# Nanobody variants at the surface of a DUF2769 domain-containing protein

A loop-borne tryptophan was the most distinctive residue of the site studied here, on a DUF2769 domain-containing protein from Myxococcales. Around it lay short helices and stretches rich in serine and glycine. The binder was a 124-residue nanobody (VHH). All structures and effects on binding were computed, and none was measured experimentally.

Target sequence: MAKVEFTLENIKRCQCGSCPVYLSSACAKGKNASIDWSSGKLPPAKVIEGIYCAEAVGKSRCDDLDSTLSCNCPTCPVWEECGLNETHYCIRGAAK

Starting nanobody sequence: QVQLQESGGGLVQTGGSLRLSCKASGRTFSLAAMAWSRQAPGKQREFVASILLSFRVTYYSGSVKGRFTVSRDNAKETVYLQMNDLKPEDSAVYYCAAKDDFEDLFDLGNYDYWGRGTQVTVSS

Folding the sequences together gives this model.
């Protein structure tokens, strides 16, 4: 199982933005909308909502994620390439 | 190495609606953002709307905000522009654009891939 790196390439490939759990959260969507994406720089790990499997990011601080909804992790290329085997990192925290 | 194909343009009455589509093909997993622009005869090309393909973060020009909605499909291959409450000043050729990075999202000159455009005509 490989460590998930917090990089712009992995952000582009991340499937959390299509995930029912993420989409259920106004908090998470609002935080991502507040980021200055046009700078071209890696967003702050404490602010981004997504790529929660990366240790630098970890679980969301939003409290409105509906953990009963299905997780998209098994369809994610980052998840597959790193050999991850859990879901709902947004609530559980980063992969070990 | 991305190709973009717009569709959905046409003639519509003032107050009407149209939905444009832009299908991306080729190396689409490398794309960070897609945008819509438009150009009316004798005018400069203007930014209309954009979407970051991750997390569906959207941006709109002031002239279309509240009337137009940009969205995408789950596969990140097709972007849509829902145009409501159309006005004659919305008449233009609408172009789809895409880029590989998150830099300069509002500067159309920095978009790497462009479609051929689709005509939208709003009659009085």
């Amino acid at each position: 199982m490989a460590k998930v790196e917090f990089t712009l390439e992995n952000i582009k490939r991340c499937q959390c933005g299509s995930c029912p759990v993420y989409l259920s959260s106004a908090c998470a969507k609002g935080k991502n909308a507040s980021i200055d994406w046009s700078s071209g720089k890696l967003p702050p790990a404490k602010v981004i909502e997504g790529i929660y499997c990366a240790e630098a990011v970890g679980k969301s601080r939003c409290d409105d994620l509906d953990s009963t909804l299905s997780c998209n992790c098994p369809t994610c290329p980052v998840w597959e390439e790193c050999g991850l085997n859990e879901t709902h990192y947004c609530i559980r925290g980063a992969a070990k | 190495q991305v190709q973009l194909q717009e569709s959905g343009g046409g003639l519509v009455q003032t107050g009407g609606s149209l939905r444009l589509s832009c299908k991306a093909s080729g190396r689409t997993f490398s794309l960070a953002a897609m945008a819509w622009s438009r150009q009316a005869p004798g005018k400069q090309r203007e930014f209309v709307a954009s979407i970051l393909l991750s997390f569906r973060v959207t941006y709109y020009s002031g002239s279309v905000k509240g009337r137009f909605t940009v969205s995408r499909d789950n596969a990140k291959e097709t972007v849509y522009l829902q145009m409501n409450d159309l006005k004659p000043e919305d008449s233009a050729v609408y172009y789809c654009a895409a880029k590989d990075d998150f830099e300069d999202l509002f500067d159309l000159g920095n978009y790497d891939y462009w479609g051929r455009g689709t005509q939208v005509t709003v009659s009085s």

Numbering ran sequentially along each chain, without an antibody scheme. Every mutation was made in the nanobody, and each variant was built on and compared with the reference, the best design up to that point.

## CDR2 and its neighbouring loops

Binding after F55Y was predicted to be about the same. Phe55, in CDR2, had nestled among the target's Cys14, Cys16, Gly17, Tyr22, Asn32, Trp37 and Gly50. Tyrosine kept Gly17 and Trp37 and hydrogen-bonded to the target's Ile11 backbone and, through its own main chain, to Tyr22. The binder's Ser54 lost its bonds to the target backbone, while Arg56 switched from target Gly17 to Ser18. Gains and losses apparently balanced, and the starting design remained the reference.

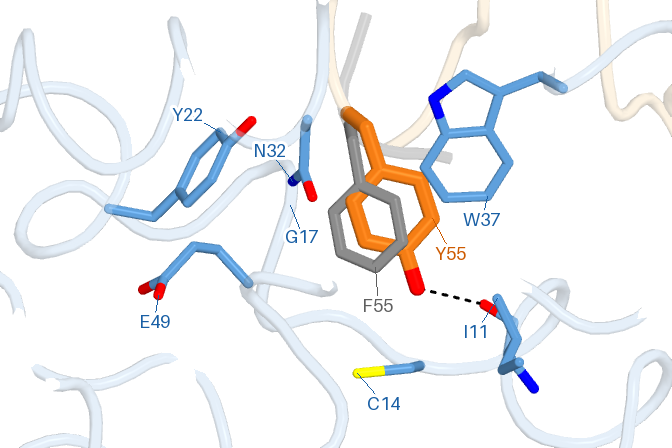
F55Y near target Ile11, Gly17, Tyr22 and Trp37, with the old side chain in gray, the new one in orange and target residues in blue. In every panel, a dashed line is a polar contact in that particular model; the description keeps to bonds found in a majority of the models.

Following S54R, F102Y and L105A, the modelled complex was far less stable. Ser54 had hydrogen-bonded to the backbone of target Ile11 and Lys12. In CDR3, Phe102 had rested against target Leu8, Ile11, Lys12 and Trp37, and Leu105 against Ser38. The variant could not be placed reliably. A long cation near the target's lysine or a hydroxyl in a nonpolar patch might have been responsible, but neither was isolated.

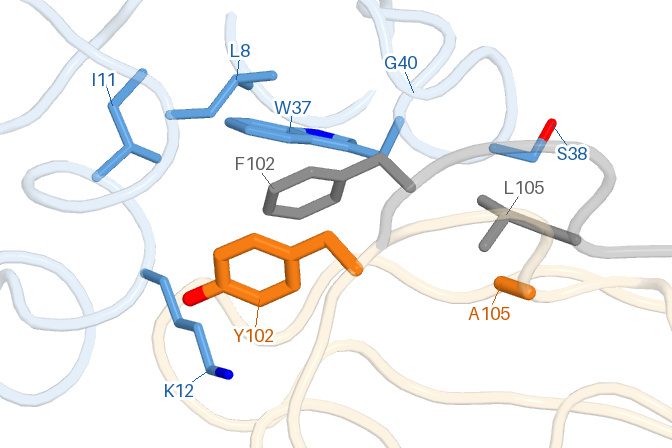
F102Y and L105A with target Leu8, Ile11, Lys12, Trp37 and Ser38.

For L31Y, L52F and F55P, the predicted outcome was a large loss of affinity. Leu31 in CDR1 had only grazed target Lys12, whereas Leu52 had leaned on Trp37. No dependable binding geometry emerged. Proline removed the broad aromatic surface at position 55 and would restrict the loop's backbone, although the two bulkier residues could also have contributed.

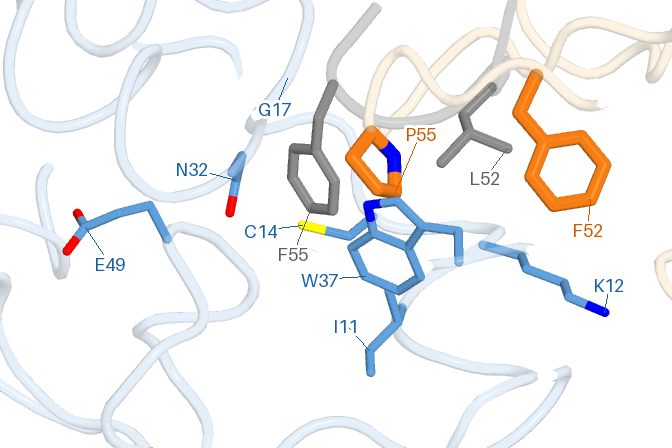
F55P and L52F with target Ile11, Cys14, Gly17, Asn32 and Trp37.

## Positions 57, 100 and 102

D100S was predicted to leave complex formation essentially unaffected. Asp100, in CDR3, had hydrogen-bonded to target Lys12 through its main chain, and serine did likewise. The carboxylate therefore seemed dispensable, and the reference was unchanged.

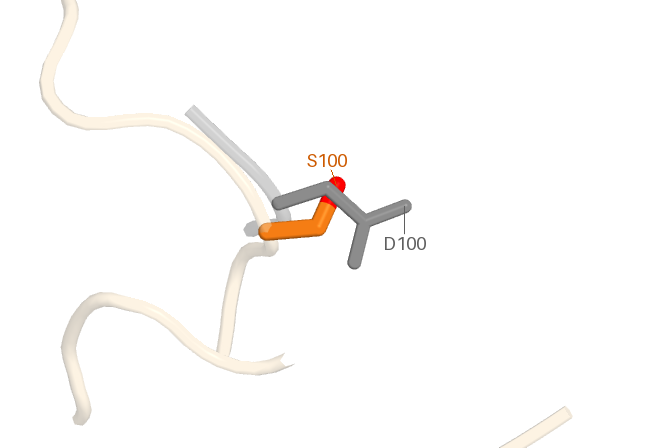
D100S, with no target residue close enough to be drawn.

In the V57K variant, predicted recognition of the target was poorer. Val57 in CDR2 had sat against the target's helical Asn32 and Ala33, and with lysine the binding position became uncertain. A long, charged side chain probably suited this small patch less well than a compact hydrophobic one.

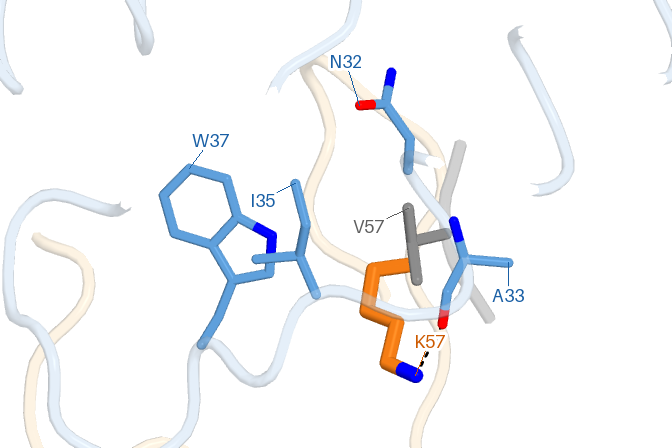
V57K beside target Asn32, Ala33, Ile35 and Trp37.

With V57G, computed binding suffered severely. Glycine removed the side chain that had met target Asn32 and Ala33, and again no arrangement could be trusted. Since both lengthening and removal were unfavorable, valine probably supplied a close fit, and its branching may also have steadied the local backbone.

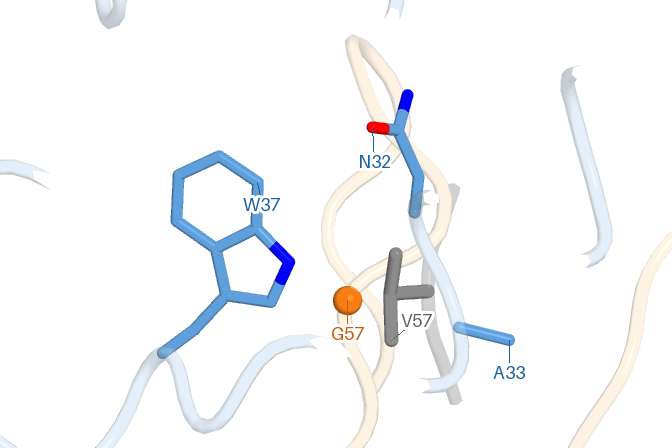
V57G beside target Asn32, Ala33 and Trp37.

Binding after D100Y and F102T was predicted to be much weaker. The model gave no credible complex from which to read new contacts. Position 100 had used only its backbone, whereas small, polar threonine could hardly replace the phenyl ring against target Leu8, Ile11, Lys12 and Trp37. Position 102 was thus the likelier cause, though crowding by the new tyrosine was not excluded.

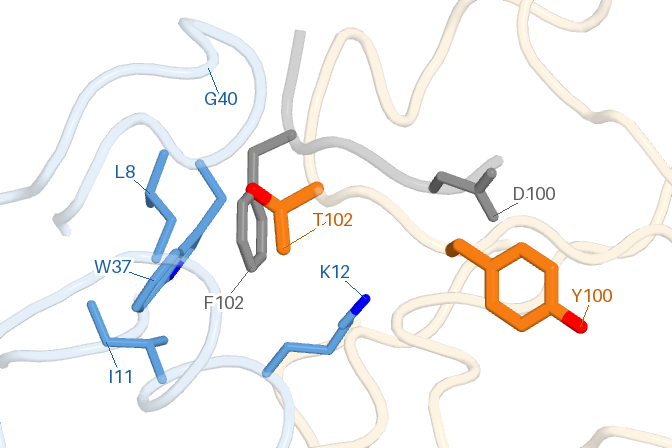
F102T and D100Y with target Leu8, Ile11, Lys12 and Trp37.

## CDR3 and the residues facing the Lys12 helix

Following F102L, E103M and L105G, the modelled complex was about equally stable. Leu102 retained target Ile11 and Lys12 but not Leu8 or Trp37. Met103 lay against target Gly40 as glutamate had, and Gly105 gave up Ser38, against which the binder's Asp104 now settled. Phe55 traded target Trp37 for Ile11, and framework residues Arg72 and Lys76 lost their hydrogen bonds to target Ser18 and Cys14. A smaller hydrophobe at 102 thus seemed tolerable in this combination, which was not carried forward.

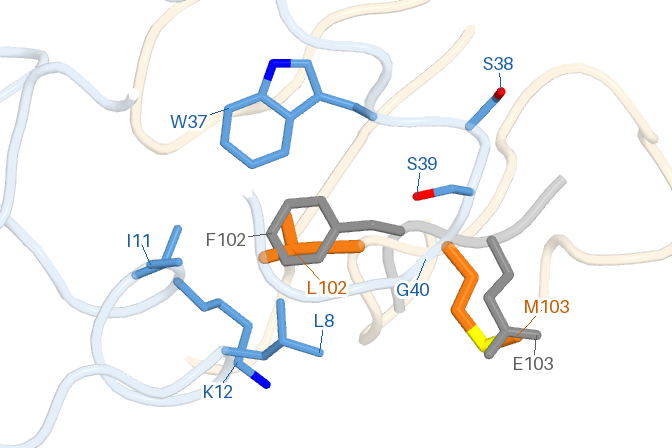
F102L and E103M with target Ile11, Lys12, Trp37, Ser38 and Gly40.

For L31E and V57Y, the predicted outcome was a steep loss of affinity. Glutamate replaced a leucine that had scarcely reached target Lys12, and tyrosine put a large ring where valine had met Asn32 and Ala33. The variant's placement was unresolved. The result agreed with a need for a compact side chain at 57, but the new charge at 31 could have shared the blame.

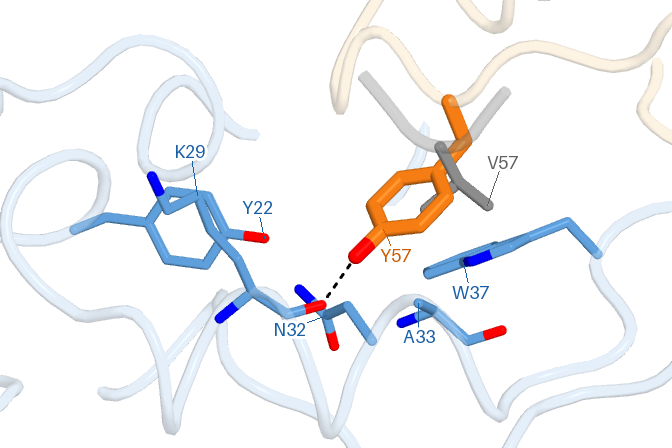
V57Y near target Tyr22, Lys29, Asn32, Ala33 and Trp37.

D100K was expected to leave complex formation about as favorable as before. The main-chain hydrogen bond to target Lys12 survived the charge reversal. Acidic, neutral and basic residues had now behaved alike here, suggesting that backbone position mattered more than charge. Asp100 stayed in the reference.

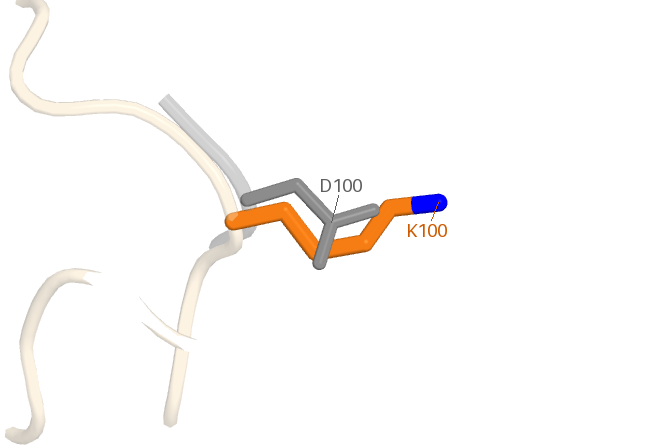
D100K, for which no target residue lies near enough to be shown.

In the S54H and D104E variant, predicted recognition of the target was far poorer. Asp104 had formed a backbone-to-backbone hydrogen bond with target Ser38, which glutamate could in principle also make. Histidine, however, put a rigid ring where serine had approached the main chain of target Ile11 and Lys12. That seemed the likelier difficulty, but without a reliable structure it remained conjecture.

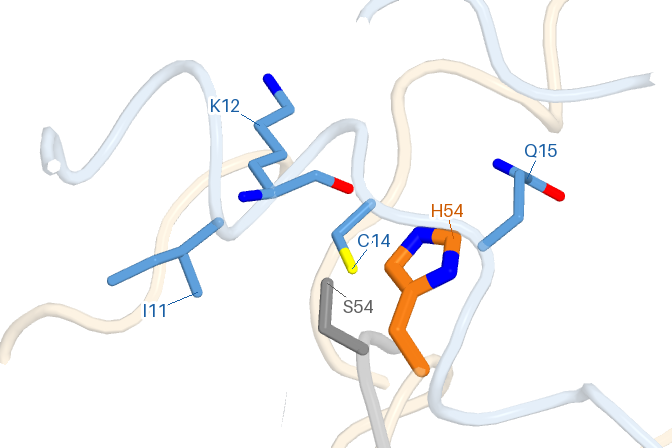
S54H near target Ile11, Lys12, Cys14 and Gln15.

With L31I and D104G, computed binding was largely unaffected. Isoleucine brushed target Lys12 as lightly as leucine had, and Gly104 preserved the main-chain bond to Ser38. The binder's Asn74 added a backbone hydrogen bond to target Ser18. The side chain at 104 appeared unnecessary, and the reference stood.

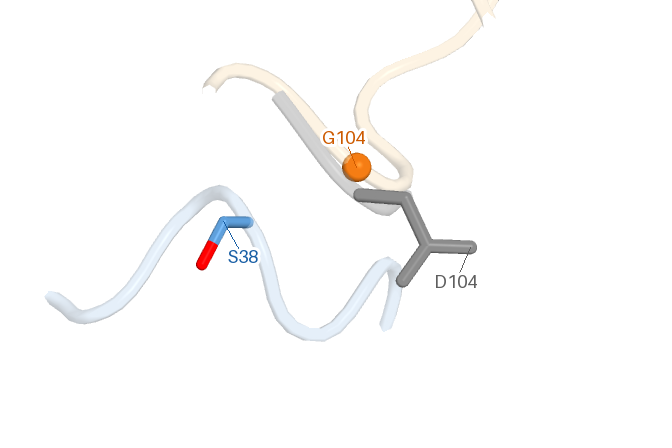
D104G beside target Ser38.

Binding after S30L, R56G and F102L was predicted to be about the same. Leu30 kept serine's main-chain bond to target Lys12, while Leu102 made only glancing contacts in place of phenylalanine's packing. Gly56 lost arginine's hydrogen bond to the backbone of target Gly17, but the binder's Arg72 moved over from Ser18 to take it, perhaps compensating. Bonds from Ser54 to target Lys12 and from Lys76 to target Cys14 also disappeared. The starting design was still the reference.

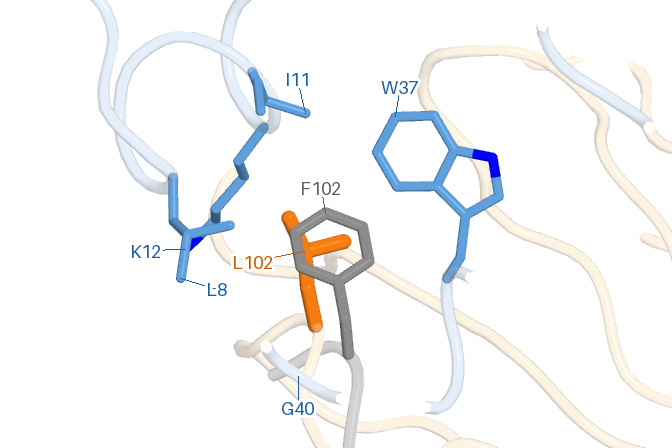
F102L with target Leu8, Ile11, Lys12, Trp37 and Gly40.

## The Trp37–Gly40 loop and the Lys12 helix

Following L52I, R56G and E103I, the modelled complex was more stable. Ile52 lay against target Trp37 as leucine had, and Ile103 only skimmed Ser38 and Gly40, where glutamate had pressed on Gly40. Gly56 made no lasting contact, and Arg72 again switched to target Gly17. Ser54 now rested on target Lys12 without bonding to its backbone, and Lys76 released target Cys14. These contacts did not clearly explain the gain, and no single mutation could be credited. All three entered the new reference.

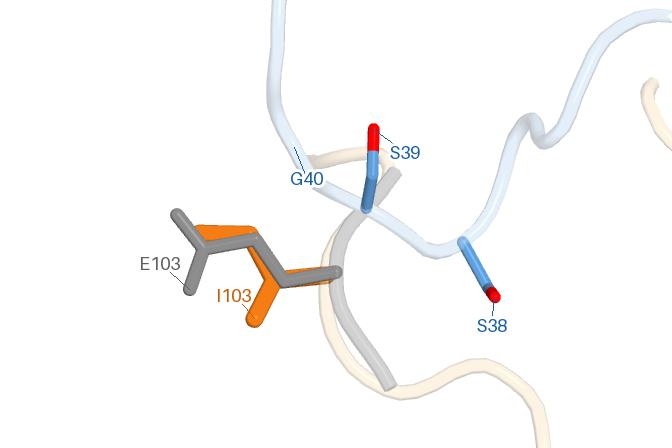
E103I beside target Ser38, Ser39 and Gly40.

For I52L, S54K and F102Y, the predicted outcome was a large loss of affinity, with no well-defined complex. Leucine merely restored the starting residue against target Trp37. The other mutations echoed the earlier pairing of S54R with F102Y, placing a cation beside target Lys12 and a hydroxyl near Leu8 and Ile11. That pairing appeared unfavorable, but its components remained unseparated.

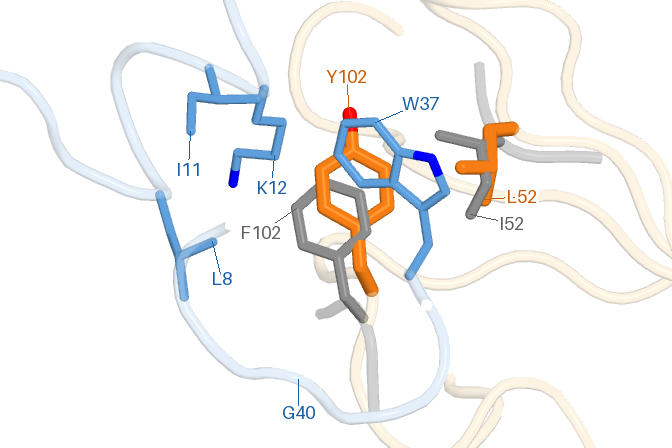
F102Y and I52L with target Leu8, Ile11, Lys12 and Trp37.

I103A was predicted to favor complex formation. Isoleucine had lightly touched target Ser38 and Gly40, and alanine made similarly light contact along Trp37, Ser38, Ser39 and Gly40. The binder's Asp104 and Leu105 both gained main-chain hydrogen bonds to target Ser38. The small methyl group probably let CDR3 settle closer to this loop, and the variant became the reference.

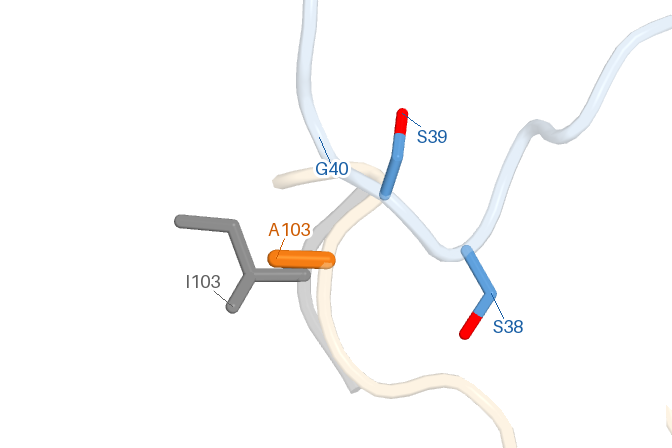
I103A beside target Ser38, Ser39 and Gly40.

In the S54Q and D101E variant, predicted recognition of the target was better. Ser54 had bonded to the backbone of target Ile11, whereas Gln54 bonded to that of Lys12 and still lay against that residue. Neither aspartate nor glutamate at 101 held a steady contact. Phe55 gained packing against target Ile11 and a main-chain bond to Tyr22 but left Cys14. Phe102 left target Leu8 and formed a backbone-to-backbone bond with Gly40. A flexible, neutral amide may have suited position 54 better than the cations or ring tried earlier, although an indirect effect of Glu101 was possible. Both mutations were carried forward.

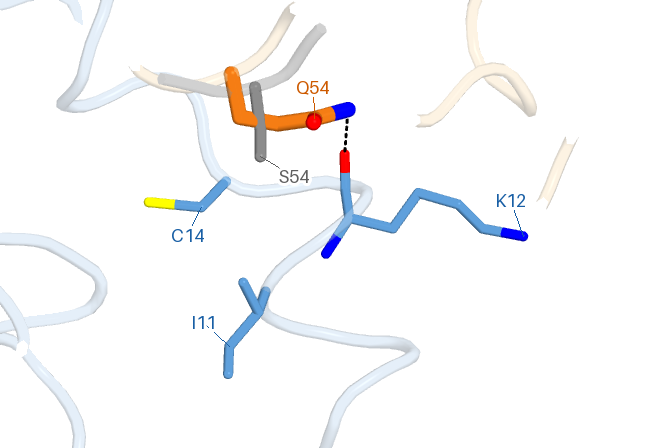
S54Q near target Ile11, Lys12 and Cys14.

With E101D and L105F, computed binding suffered. Position 101 still had no steady partner. Phe105 lay against target Trp37 and Ser38 as leucine had, but its main-chain bond to Ser38 was lost, along with one from Asp104. The larger ring may have displaced CDR3, though the reversion at 101 could also have mattered. The reference was retained.

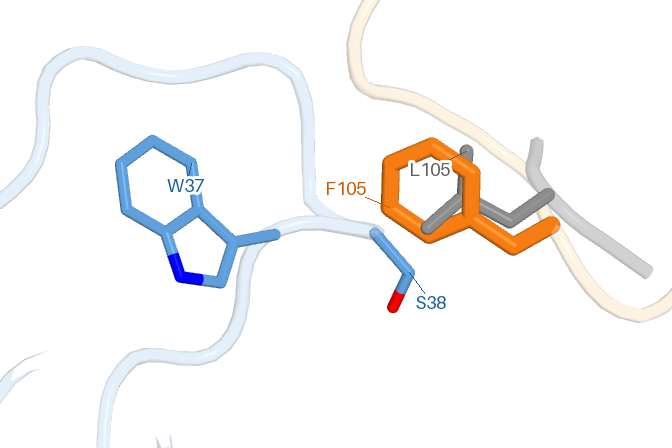
L105F beside target Trp37 and Ser38.

## The interface as a whole

The best design was the reference established by S54Q and D101E, which differed from the start by L52I, S54Q, R56G, D101E and E103A. Its interface was modelled with confidence, and it was predicted to bind far better than the starting nanobody.

Final nanobody sequence: QVQLQESGGGLVQTGGSLRLSCKASGRTFSLAAMAWSRQAPGKQREFVASIILQFGVTYYSGSVKGRFTVSRDNAKETVYLQMNDLKPEDSAVYYCAAKDEFADLFDLGNYDYWGRGTQVTVSS

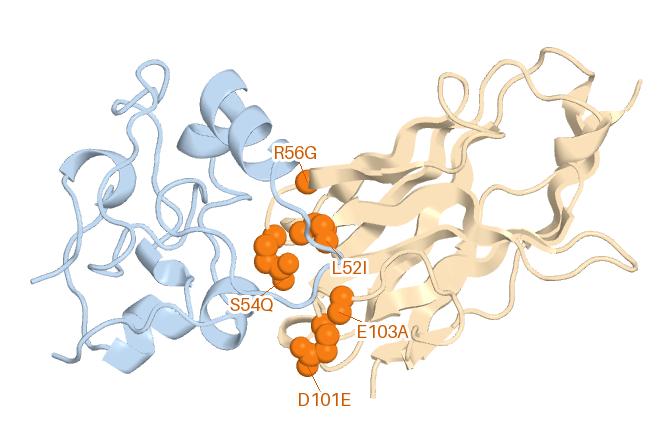
The final complex, with the target in pale blue, the binder in pale orange and side chains that differ from the start as orange spheres.

The predictions favored a binder that surrounded target Trp37 with hydrophobic side chains, here Ile52, Phe55, Val57, Phe102 and Leu105. Position 55 suited an aromatic ring reaching target Ile11, Gly17 and Tyr22. Position 57 suited compact valine against target Asn32 and Ala33. Position 102 accepted phenylalanine or leucine against target Ile11 and Lys12.

Polar recognition in the models relied mostly on backbone atoms. Positions 30 and 100 bonded to target Lys12, and 104 to Ser38, through their main chains, and each tolerated other side chains. Framework Arg72 held the backbone of target Gly17. The predictions preferred small alanine to isoleucine at 103, beside the target's serine-rich loop, and favored neutral glutamine at 54, tested only together with Glu101.

The clearest changes to avoid, by these predictions, were lysine and glycine at 57. Arginine, lysine or histidine at 54, proline at 55, tyrosine at 57, tyrosine or threonine at 102 and phenylalanine at 105 also warranted caution, although each appeared only alongside other mutations.